Biochemist: The target is a VOC family protein from Bacillaceae, possibly just one domain of it. Its sequence is: MTQVIFRGQPTEGKSRYMFINTPFIQIELIEPGDSPSTWQEHLEKYGEGVHHISFVVDNLDEKIRLLEGMGYPVIQTGNFFNGKGKYAYMDTTSTFKVIIELLERY

The starting design is a 73-residue minibinder: MSEIEEIIERIKAILEIIGGEDGRPKAVIAVYLDSSDDSLERIARYILKIFRNSGMTPEELVRLMRKAIKKLR

Modelled complex:
């Protein structure tokens, strides 16, 4: 149902995850599954740590193009469960030390 | 100054470009399921530096992460 594209290739992109809500931030705990994904790649390359910081945006495709024009290509895209939105992980770690995720809800 | 402070300033700049109108990013911090308290403490300190003025201590955040990890096991 969720279609995950990792570095241009379809993948199952399986993970286990849980959210923690605090008054100032929502934290997501992720355990990557066996399939290729940005979560698995990051864990193997950098070890335990922060994977991404996420921002809700209007017009995801426009913001992807904007960041790509700045030299940050997309790593992985997918949809939220039940098609309520879509996301993109941008290749920003070399500059920002974290991946920036863009979310669009509809 | 420190590399972390430089990173924070760059994050603020990108927020202005992508239109964080409420000024409040929804930060979803992905951390791995991990039994190491040292790793969770480093992650908590990093999060609290980026999102300053939270009023939360690293120890409180580690406890919350630890509790959630138990629910996944």
């Amino acid at each position: 149902m969720t279609q995950v594209i990792f570095r241009g290739q379809p993948t199952e992109g399986k993970s286990r995850y849980m959210f923690i809500n605090t008054p100032f931030i929502q934290i997501e705990l992720i355990e990557p599954g066996d399939s290729p994904s940005t979560w698995q790649e990051h864990l193997e390359k950098y070890g335990e740590g922060v994977h991404h910081i996420s921002f809700v945006v209007d017009n995801l495709d426009e913001k992807i193009r904007l960041l790509e024009g700045m030299g940050y290509p997309v790593i992985q895209t997918g949809n939220f469960f039940n098609g309520k939105g879509k996301y993109a992980y941008m290749d920003t770690t070399s500059t920002f030390k974290v991946i920036i995720e863009l979310l669009e809800r509809y | 100054m420190s590399e972390i402070e430089e990173i924070i300033e760059r994050i603020k700049a990108i927020l202005e470009i992508i239109g964080g109108e409420d000024g409040r990013p929804k930060a979803v911090i992905a951390v791995y399921l991990d039994s190491s308290d040292d790793s969770l403490e480093r992650i908590a300190r990093y999060i609290l530096k980026i999102f300053r003025n939270s009023g939360m201590t690293p120890e409180e955040l580690v406890r919350l992460m630890r509790k959630a990890i138990k629910k996944l096991r």

What does the site look like?

Structural biologist: It spans several of the target's β-strands and the neighbouring helices and loops. Every structure and binding effect we discuss is computed rather than measured. The starting design has no reliably predicted position on the target, and it is our first running best.

Biochemist: Round 1 is I14A, in the binder's first helix. Is that positive, negative or null for affinity?

Structural biologist: Null, by prediction. Alanine removes most of a hydrophobic side chain, but neither version docks convincingly, so there are no contacts to compare.

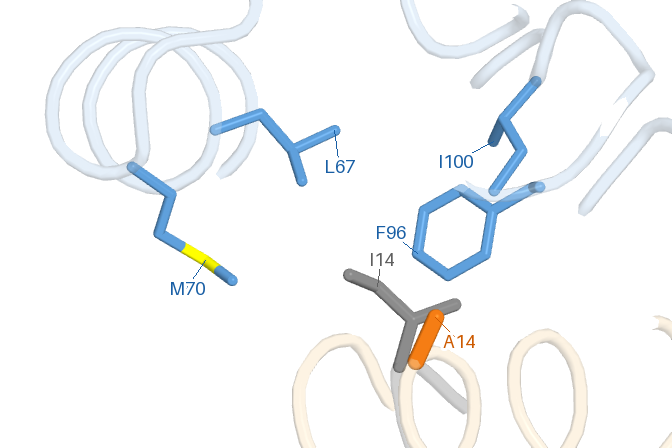
I14A near target Leu67, Met70 and Phe96, with the old side chain gray, the new one orange and target residues blue. In every panel, a dashed line is a polar contact in that particular model; the text counts only contacts that most of the models share.

Biochemist: Round 2 combines I7V, S39G and I69M, one in each helix. How does it bind compared with the running best?

Structural biologist: About equally, the model suggests. The binder's placement stays uncertain, and we keep the starting design.

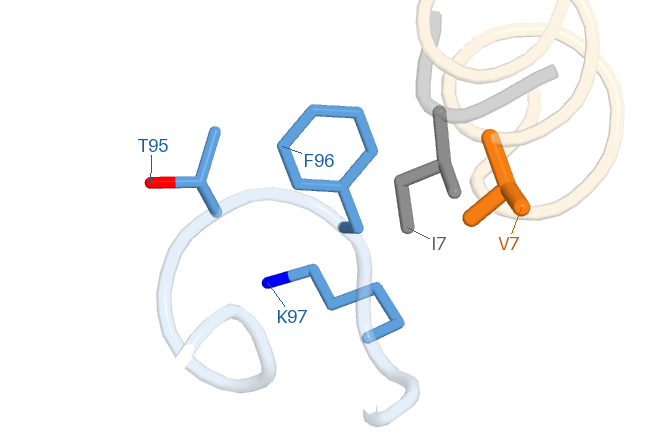
I7V near target Thr95, Phe96 and Lys97.

Biochemist: Round 3, briefly: the loop substitutions P25R, F51Q and R73F, and binding?

Structural biologist: They are predicted to impair it. Losing a rigid proline or an aromatic side chain could matter, but without a dependable complex, contacts cannot explain the drop.

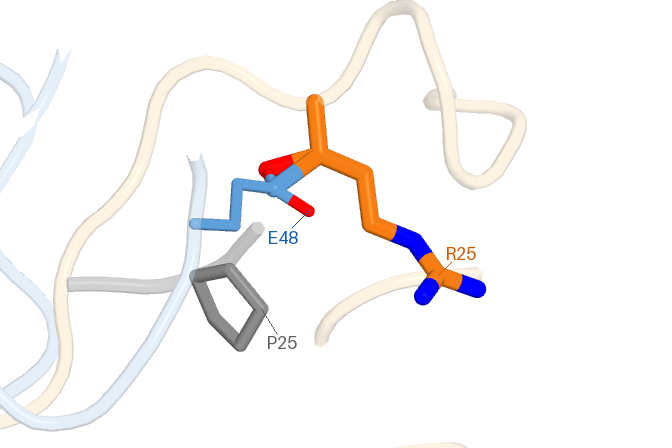
P25R near target Glu48, with the old binder laid onto the new pose.

Biochemist: Rate round 4 for affinity: K26L and V28A in the binder's strand, with M65R in its third helix.

Structural biologist: Negative, by prediction. Docking remains unresolved, so I can't assign the loss to any one substitution.

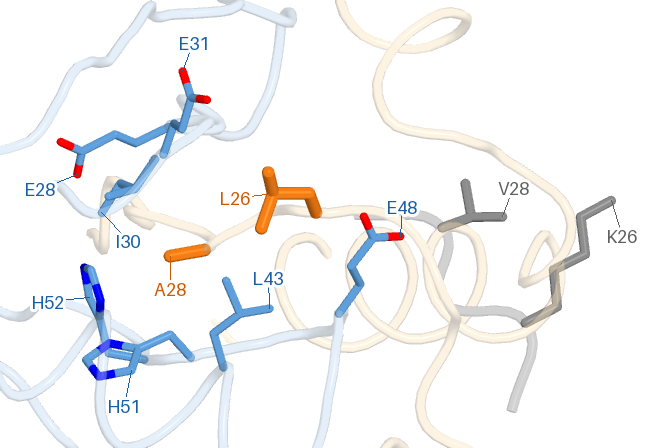
V28A and K26L with target Glu28, Ile30, His51 and His52, the old binder laid onto the new pose.

Biochemist: How does round 5, with V28S and A30V in the strand, compare?

Structural biologist: Its computed binding matches the running best, although definite contacts appear. Binder Ser28 hydrogen-bonds to target Glu28 and His52, and binder Val30 rests against target Pro32, Trp39, Leu43 and His51. Both also make backbone hydrogen bonds to the target. With no overall gain, the pair is set aside.

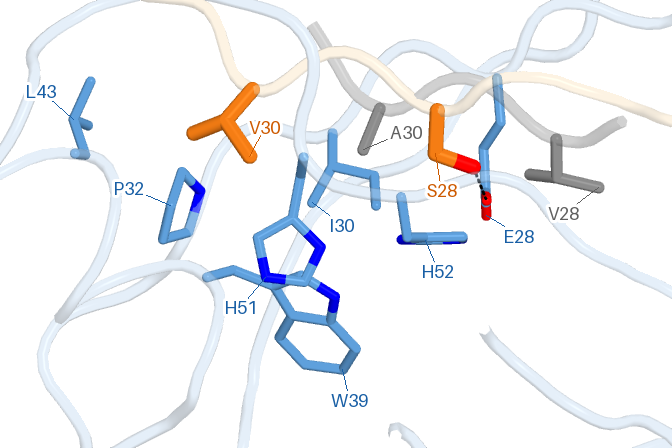
V28S and A30V with target Glu28, Trp39, His51 and His52, the old binder laid onto the new pose.

Biochemist: Round 6: E3D in the first helix, and binding?

Structural biologist: No predicted effect. The acidic side chain gets shorter, and the binder still has no settled position.

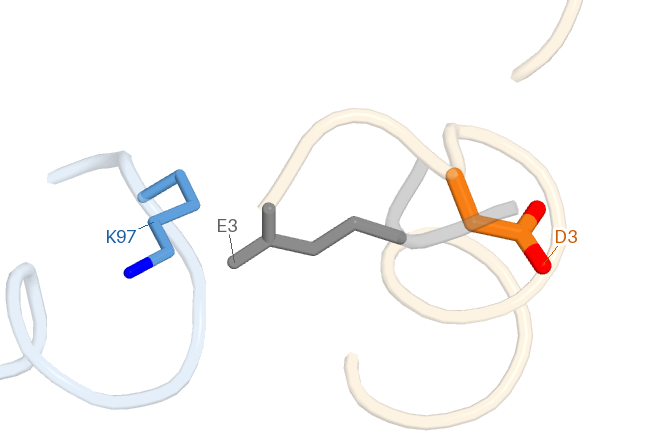
E3D near target Lys97.

Biochemist: Positive, negative or null for round 7, E3H with L72F?

Structural biologist: Null, the model says. These lie near opposite ends of the binder, and no trustworthy interface emerges.

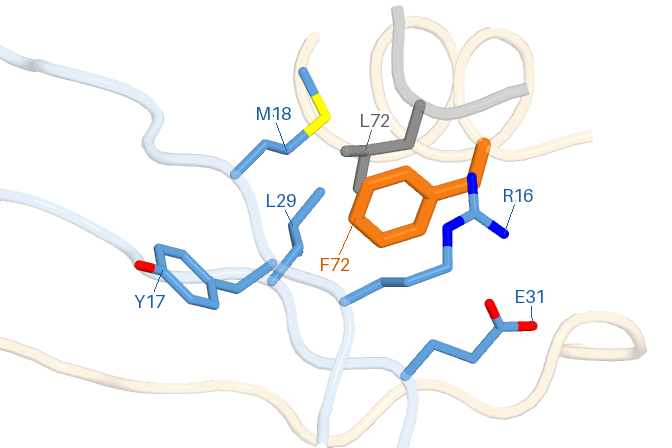
L72F near target Arg16, Tyr17 and Met18.

Biochemist: Round 8 tries I14F. How does that variant bind?

Structural biologist: Much like the running best, in the prediction. The new ring lies against target Leu67, Met70 and Phe96, a hydrophobic patch that suits it chemically, but the starting design stays.

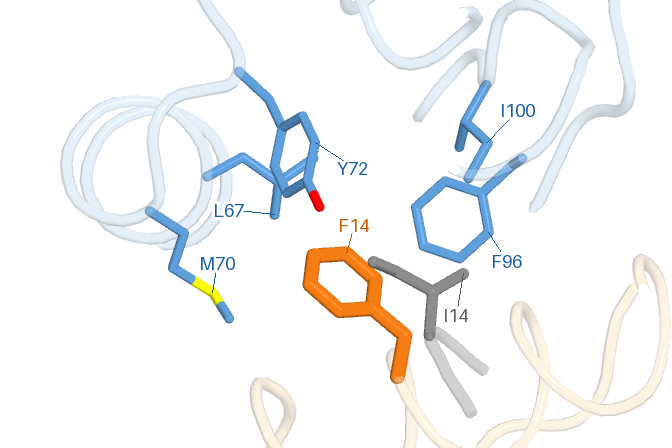
I14F with target Leu67, Met70 and Phe96.

Biochemist: What do I29V and A30V, both in the strand, do in round 9?

Structural biologist: They improve predicted binding and give a new running best. Where placement was uncertain, binder Val29 now makes backbone hydrogen bonds with target His51 and His52, and binder Val30 with target Glu28 and Ile30. The Val30 side chain meets target Leu29, Gly49 and Val50. Valine favors extended backbones, which may help the strand join the target's sheet, though neither substitution is tested alone.

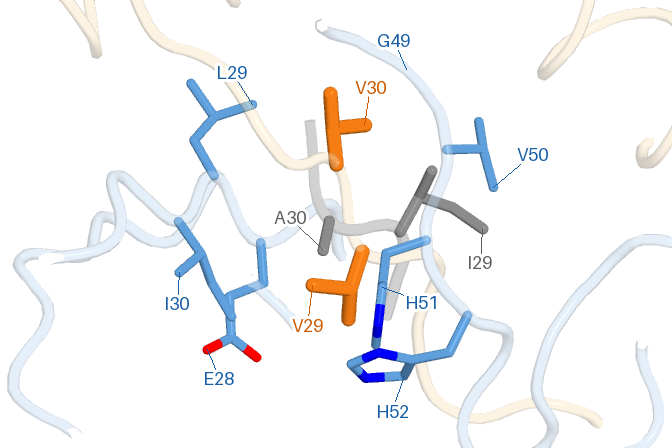
I29V and A30V with target Glu28, Ile30, Val50, His51 and His52.

Biochemist: Rate round 10: I18L in the first helix and L72M in the third.

Structural biologist: Predicted null, so neither is kept. Binder residue 18 still touches target Lys63 and Leu102 but lets go of Leu67. Binder Met72 adds target Met18 to its contacts with Arg16 and Tyr17, while losing a backbone hydrogen bond to Arg16. Binder Glu3 also loses its salt bridge to target Lys97.

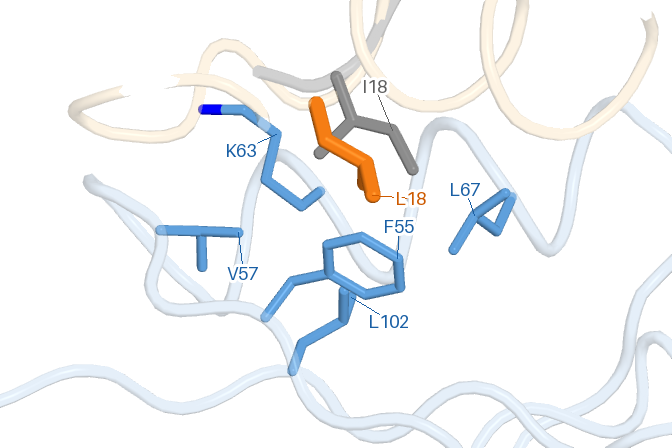
I18L with target Phe55, Lys63, Leu67 and Leu102.

Biochemist: Round 11 pairs L15R in the first helix with V28S. How does it compare?

Structural biologist: It is predicted to bind more tightly, and both substitutions carry forward. Binder Arg15 touches target Phe55, as the leucine did. Binder Val28 lay against target Ile25, Ile27 and Val50, whereas Ser28 hydrogen-bonds to target Glu28 and His52 and pairs its backbone with His51 and His52. The binder shifts, its strand apparently sliding by one residue, and its Ile18 trades target Leu67 and Leu102 for Phe55. A small hydroxyl seems to suit that polar spot, but the same serine contacts brought no gain in round 5, so context probably matters.

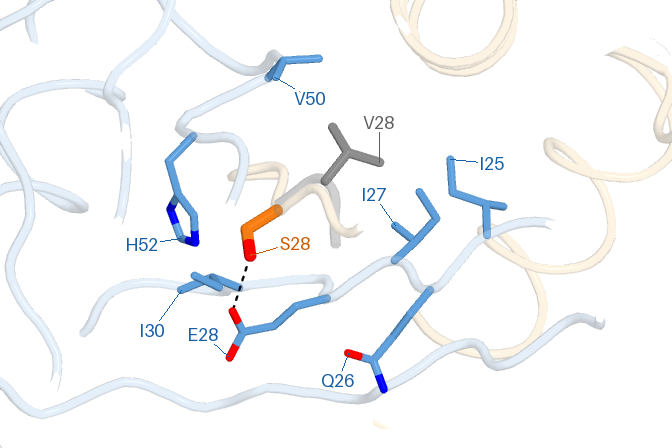
V28S with target Ile27, Glu28, Val50 and His52.

Biochemist: Round 12: I14L, and binding?

Structural biologist: A predicted improvement, and the new running best. Binder Leu14 keeps target Phe55, Met70 and Phe96 and exchanges Leu67 for Ile100. Binder Ile18 regains target Leu67, while binder Ile17 leaves target Leu66 and Met70. Leucine branches farther from the backbone than isoleucine and favors helices, so it may sit more comfortably here once the binder is docked.

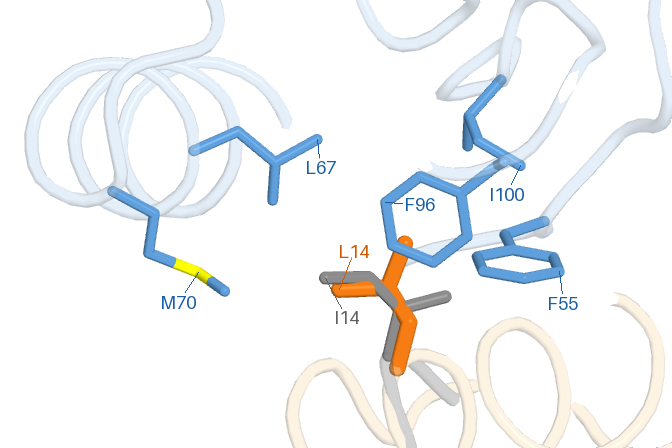
I14L with target Phe55, Leu67, Met70, Phe96 and Ile100.

Biochemist: How do you rate K26R with V29I, in the strand, for round 13?

Structural biologist: Null for computed affinity, and not kept. Binder Arg26 gains a hydrogen bond to target Gln26, but loses touch with Val56 and sits near the like-charged Arg105, so the effects may cancel. Binder Ile29 repeats the valine's contacts with target Leu29, Gly49 and Val50, and its backbone bonds to Glu28 and Ile30.

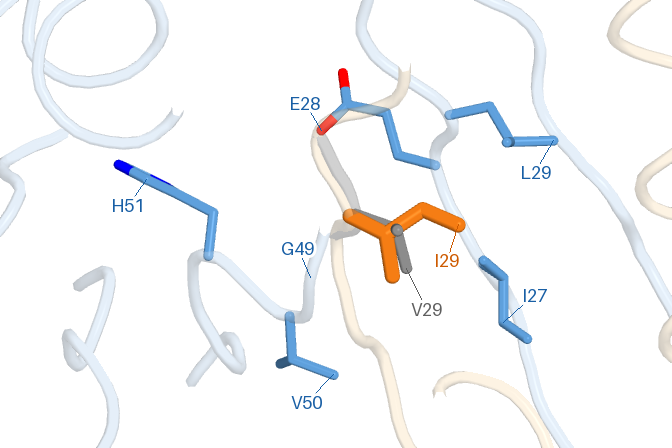
V29I with target Glu28, Leu29, Gly49 and Val50.

Biochemist: Round 14 is A68L, in the third helix. How does it bind?

Structural biologist: Far more weakly than the running best, by prediction. Binder Ala68 touches target Ile20, and leucine reaches Met18 and Leu29 as well. But binder Val29 loses target Leu29, and binder Leu72 loses target Tyr17. My inference is that the extra bulk wedges into a snug space and displaces its neighbours. Alanine stays.

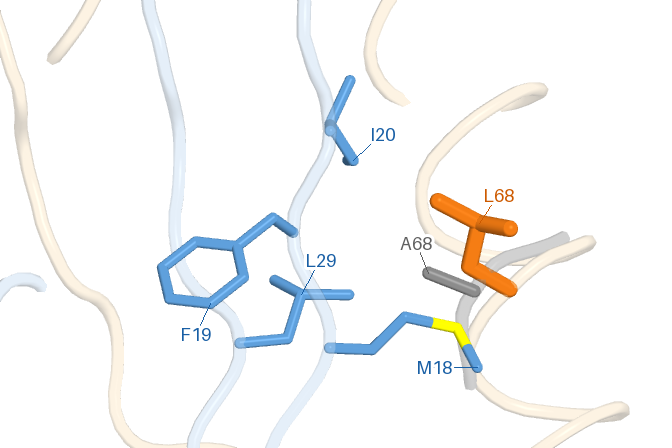
A68L with target Met18, Ile20 and Leu29.

Biochemist: Round 15: what do L14N, L61I and L72F do to binding?

Structural biologist: They severely impair it in the model, and all are dropped. Binder Asn14 holds none of the leucine's hydrophobic contacts. Binder Ile61 only grazes target Ile27, where leucine sat firmly, and binder Phe72 loses the backbone hydrogen bond to target Arg16. As the binder shifts, its Ile7 leaves target Lys97 and its Arg10 leaves target Thr95 and Phe96. A polar amide facing a greasy patch is a plausible cause, but it isn't tested alone.

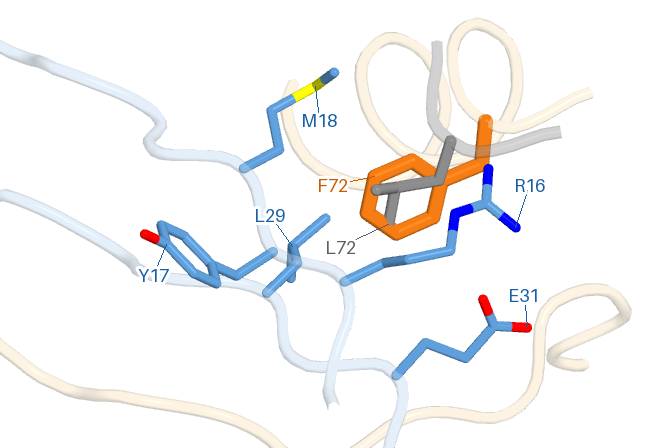
L72F with target Arg16, Tyr17 and Met18.

Biochemist: Rate round 16, V31I at the end of the strand with L72M.

Structural biologist: Positive, by prediction, and both join the running best. Binder Ile31 keeps the valine's backbone hydrogen bond to target Ile30. Binder Met72 retains target Arg16, Tyr17 and Met18, this time preserving the backbone bond to Arg16, and extends to Leu29. Binder Ile69 also reaches target Leu29, though binder Val30 loses target Pro32 and binder Lys71 loses target Met18. Flexible methionine may fit this surface well, but it brought no gain alongside I18L in round 10, so the credit stays with the pair.

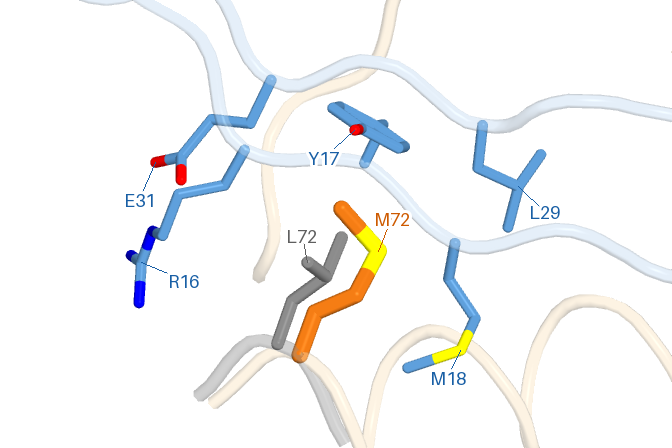
L72M with target Arg16, Tyr17, Met18 and Leu29.

Biochemist: Round 17 has A27V in the strand, S35A in a loop and I69L in the third helix. How does it compare?

Structural biologist: Modelled binding is tighter, so all three carry forward. Binder Val27 keeps the alanine's backbone bonds to target Gln26 and Glu28 and adds side-chain contact with Ile25, Ile27 and Val50. That is the hydrophobic spot binder Val28 occupied before round 11, and refilling it may help. Binder Ala35 gives up a hydrogen bond to target Glu48, and binder Leu69 stays against target Leu29. Other contacts rearrange too, with binder Leu14 losing target Met70, so no single substitution can take the credit.

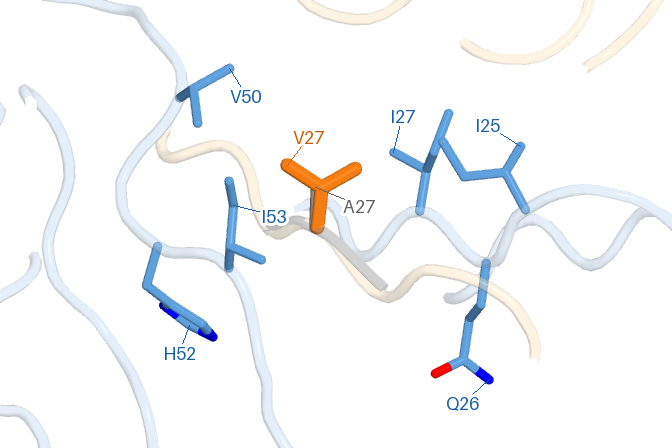
A27V with target Ile25, Ile27 and Val50.

Biochemist: Round 18: I18L by itself, and binding?

Structural biologist: No predicted effect, so isoleucine stays. Binder Leu18 keeps target Phe55, Val57 and Lys63 and adds Leu102, while binder Ile11 loses target Phe55 and binder Val30 loses target Leu43. Either isomer seems to serve.

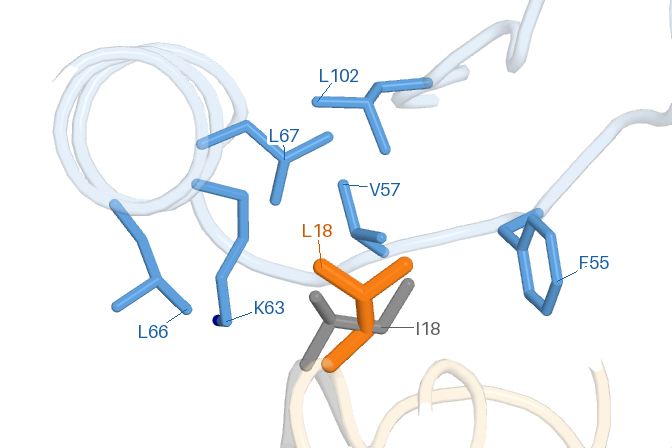
I18L with target Phe55, Val57, Lys63 and Leu102.

Biochemist: And your rating for round 19, L33P, in the loop after the strand?

Structural biologist: Null in the model, and not kept. Proline touches target Glu31 just as leucine does, and only a few contacts change elsewhere. This loop position seems to tolerate the ring.

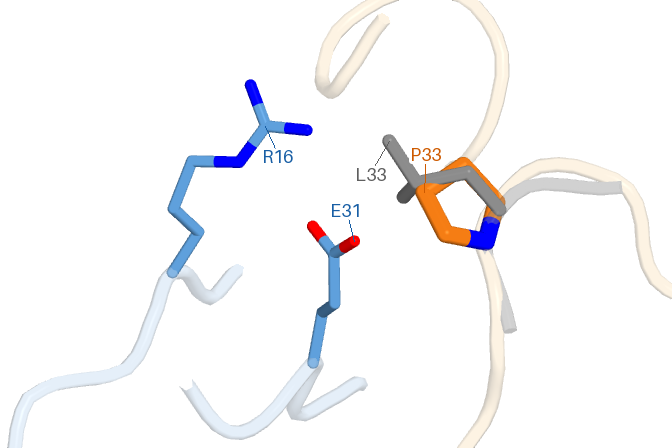
L33P with target Arg16 and Glu31.

Biochemist: Which design is best overall?

Structural biologist: The one from round 17, carrying I14L, L15R, A27V, V28S, I29V, A30V, V31I, S35A, I69L and L72M. It has a confidently modelled interface and is predicted to bind far better than the start. Its sequence is: MSEIEEIIERIKALREIIGGEDGRPKVSVVIYLDASDDSLERIARYILKIFRNSGMTPEELVRLMRKALKKMR

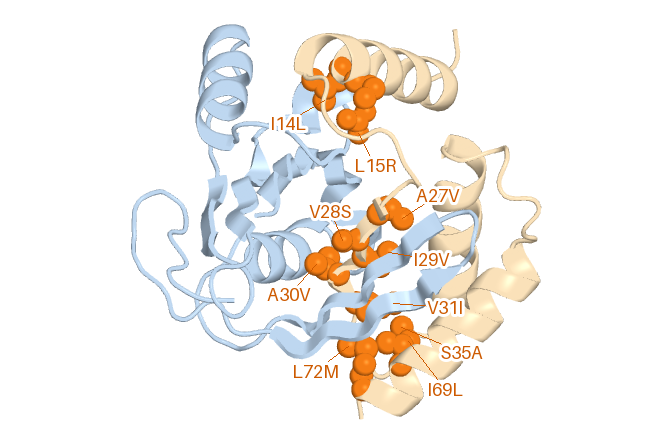
The whole final complex, with the target pale blue, the binder pale orange and side chains that differ from the start as orange spheres.

Biochemist: So what does this target want from a binder?

Structural biologist: The predictions favor a central strand, binder residues 26 to 31, whose backbone pairs with the target on both sides: Gln26, Glu28 and Ile30 on one, and Gly49, His51, His52 and Ser54 on the other. Along it, they favor valine at 27 against target Ile25, Ile27 and Val50, and a small hydroxyl at 28 for target Glu28 and His52. Valine or isoleucine serves at 29, and valine at 30 meets target Trp39, His42 and Leu43.

Hydrophobic helix faces flank that strand. Leucine at binder position 14, against target Phe55, Phe96 and Ile100, is the only substitution that gives a predicted gain alone. Isoleucine or leucine suits 18, and binder Arg10 hydrogen-bonds to the backbone of target Thr95. In the third helix, the favored design sets Leu61 against target Ile27, a small Ala68 against target Met18 and Ile20, and Leu69 and Met72 against target Leu29.

The predictions argue most clearly against bulk at binder position 68 and, less certainly, against a polar side chain at 14. They also caution against simply adding contacts, since a side chain that reaches more of the target can cost its neighbours theirs.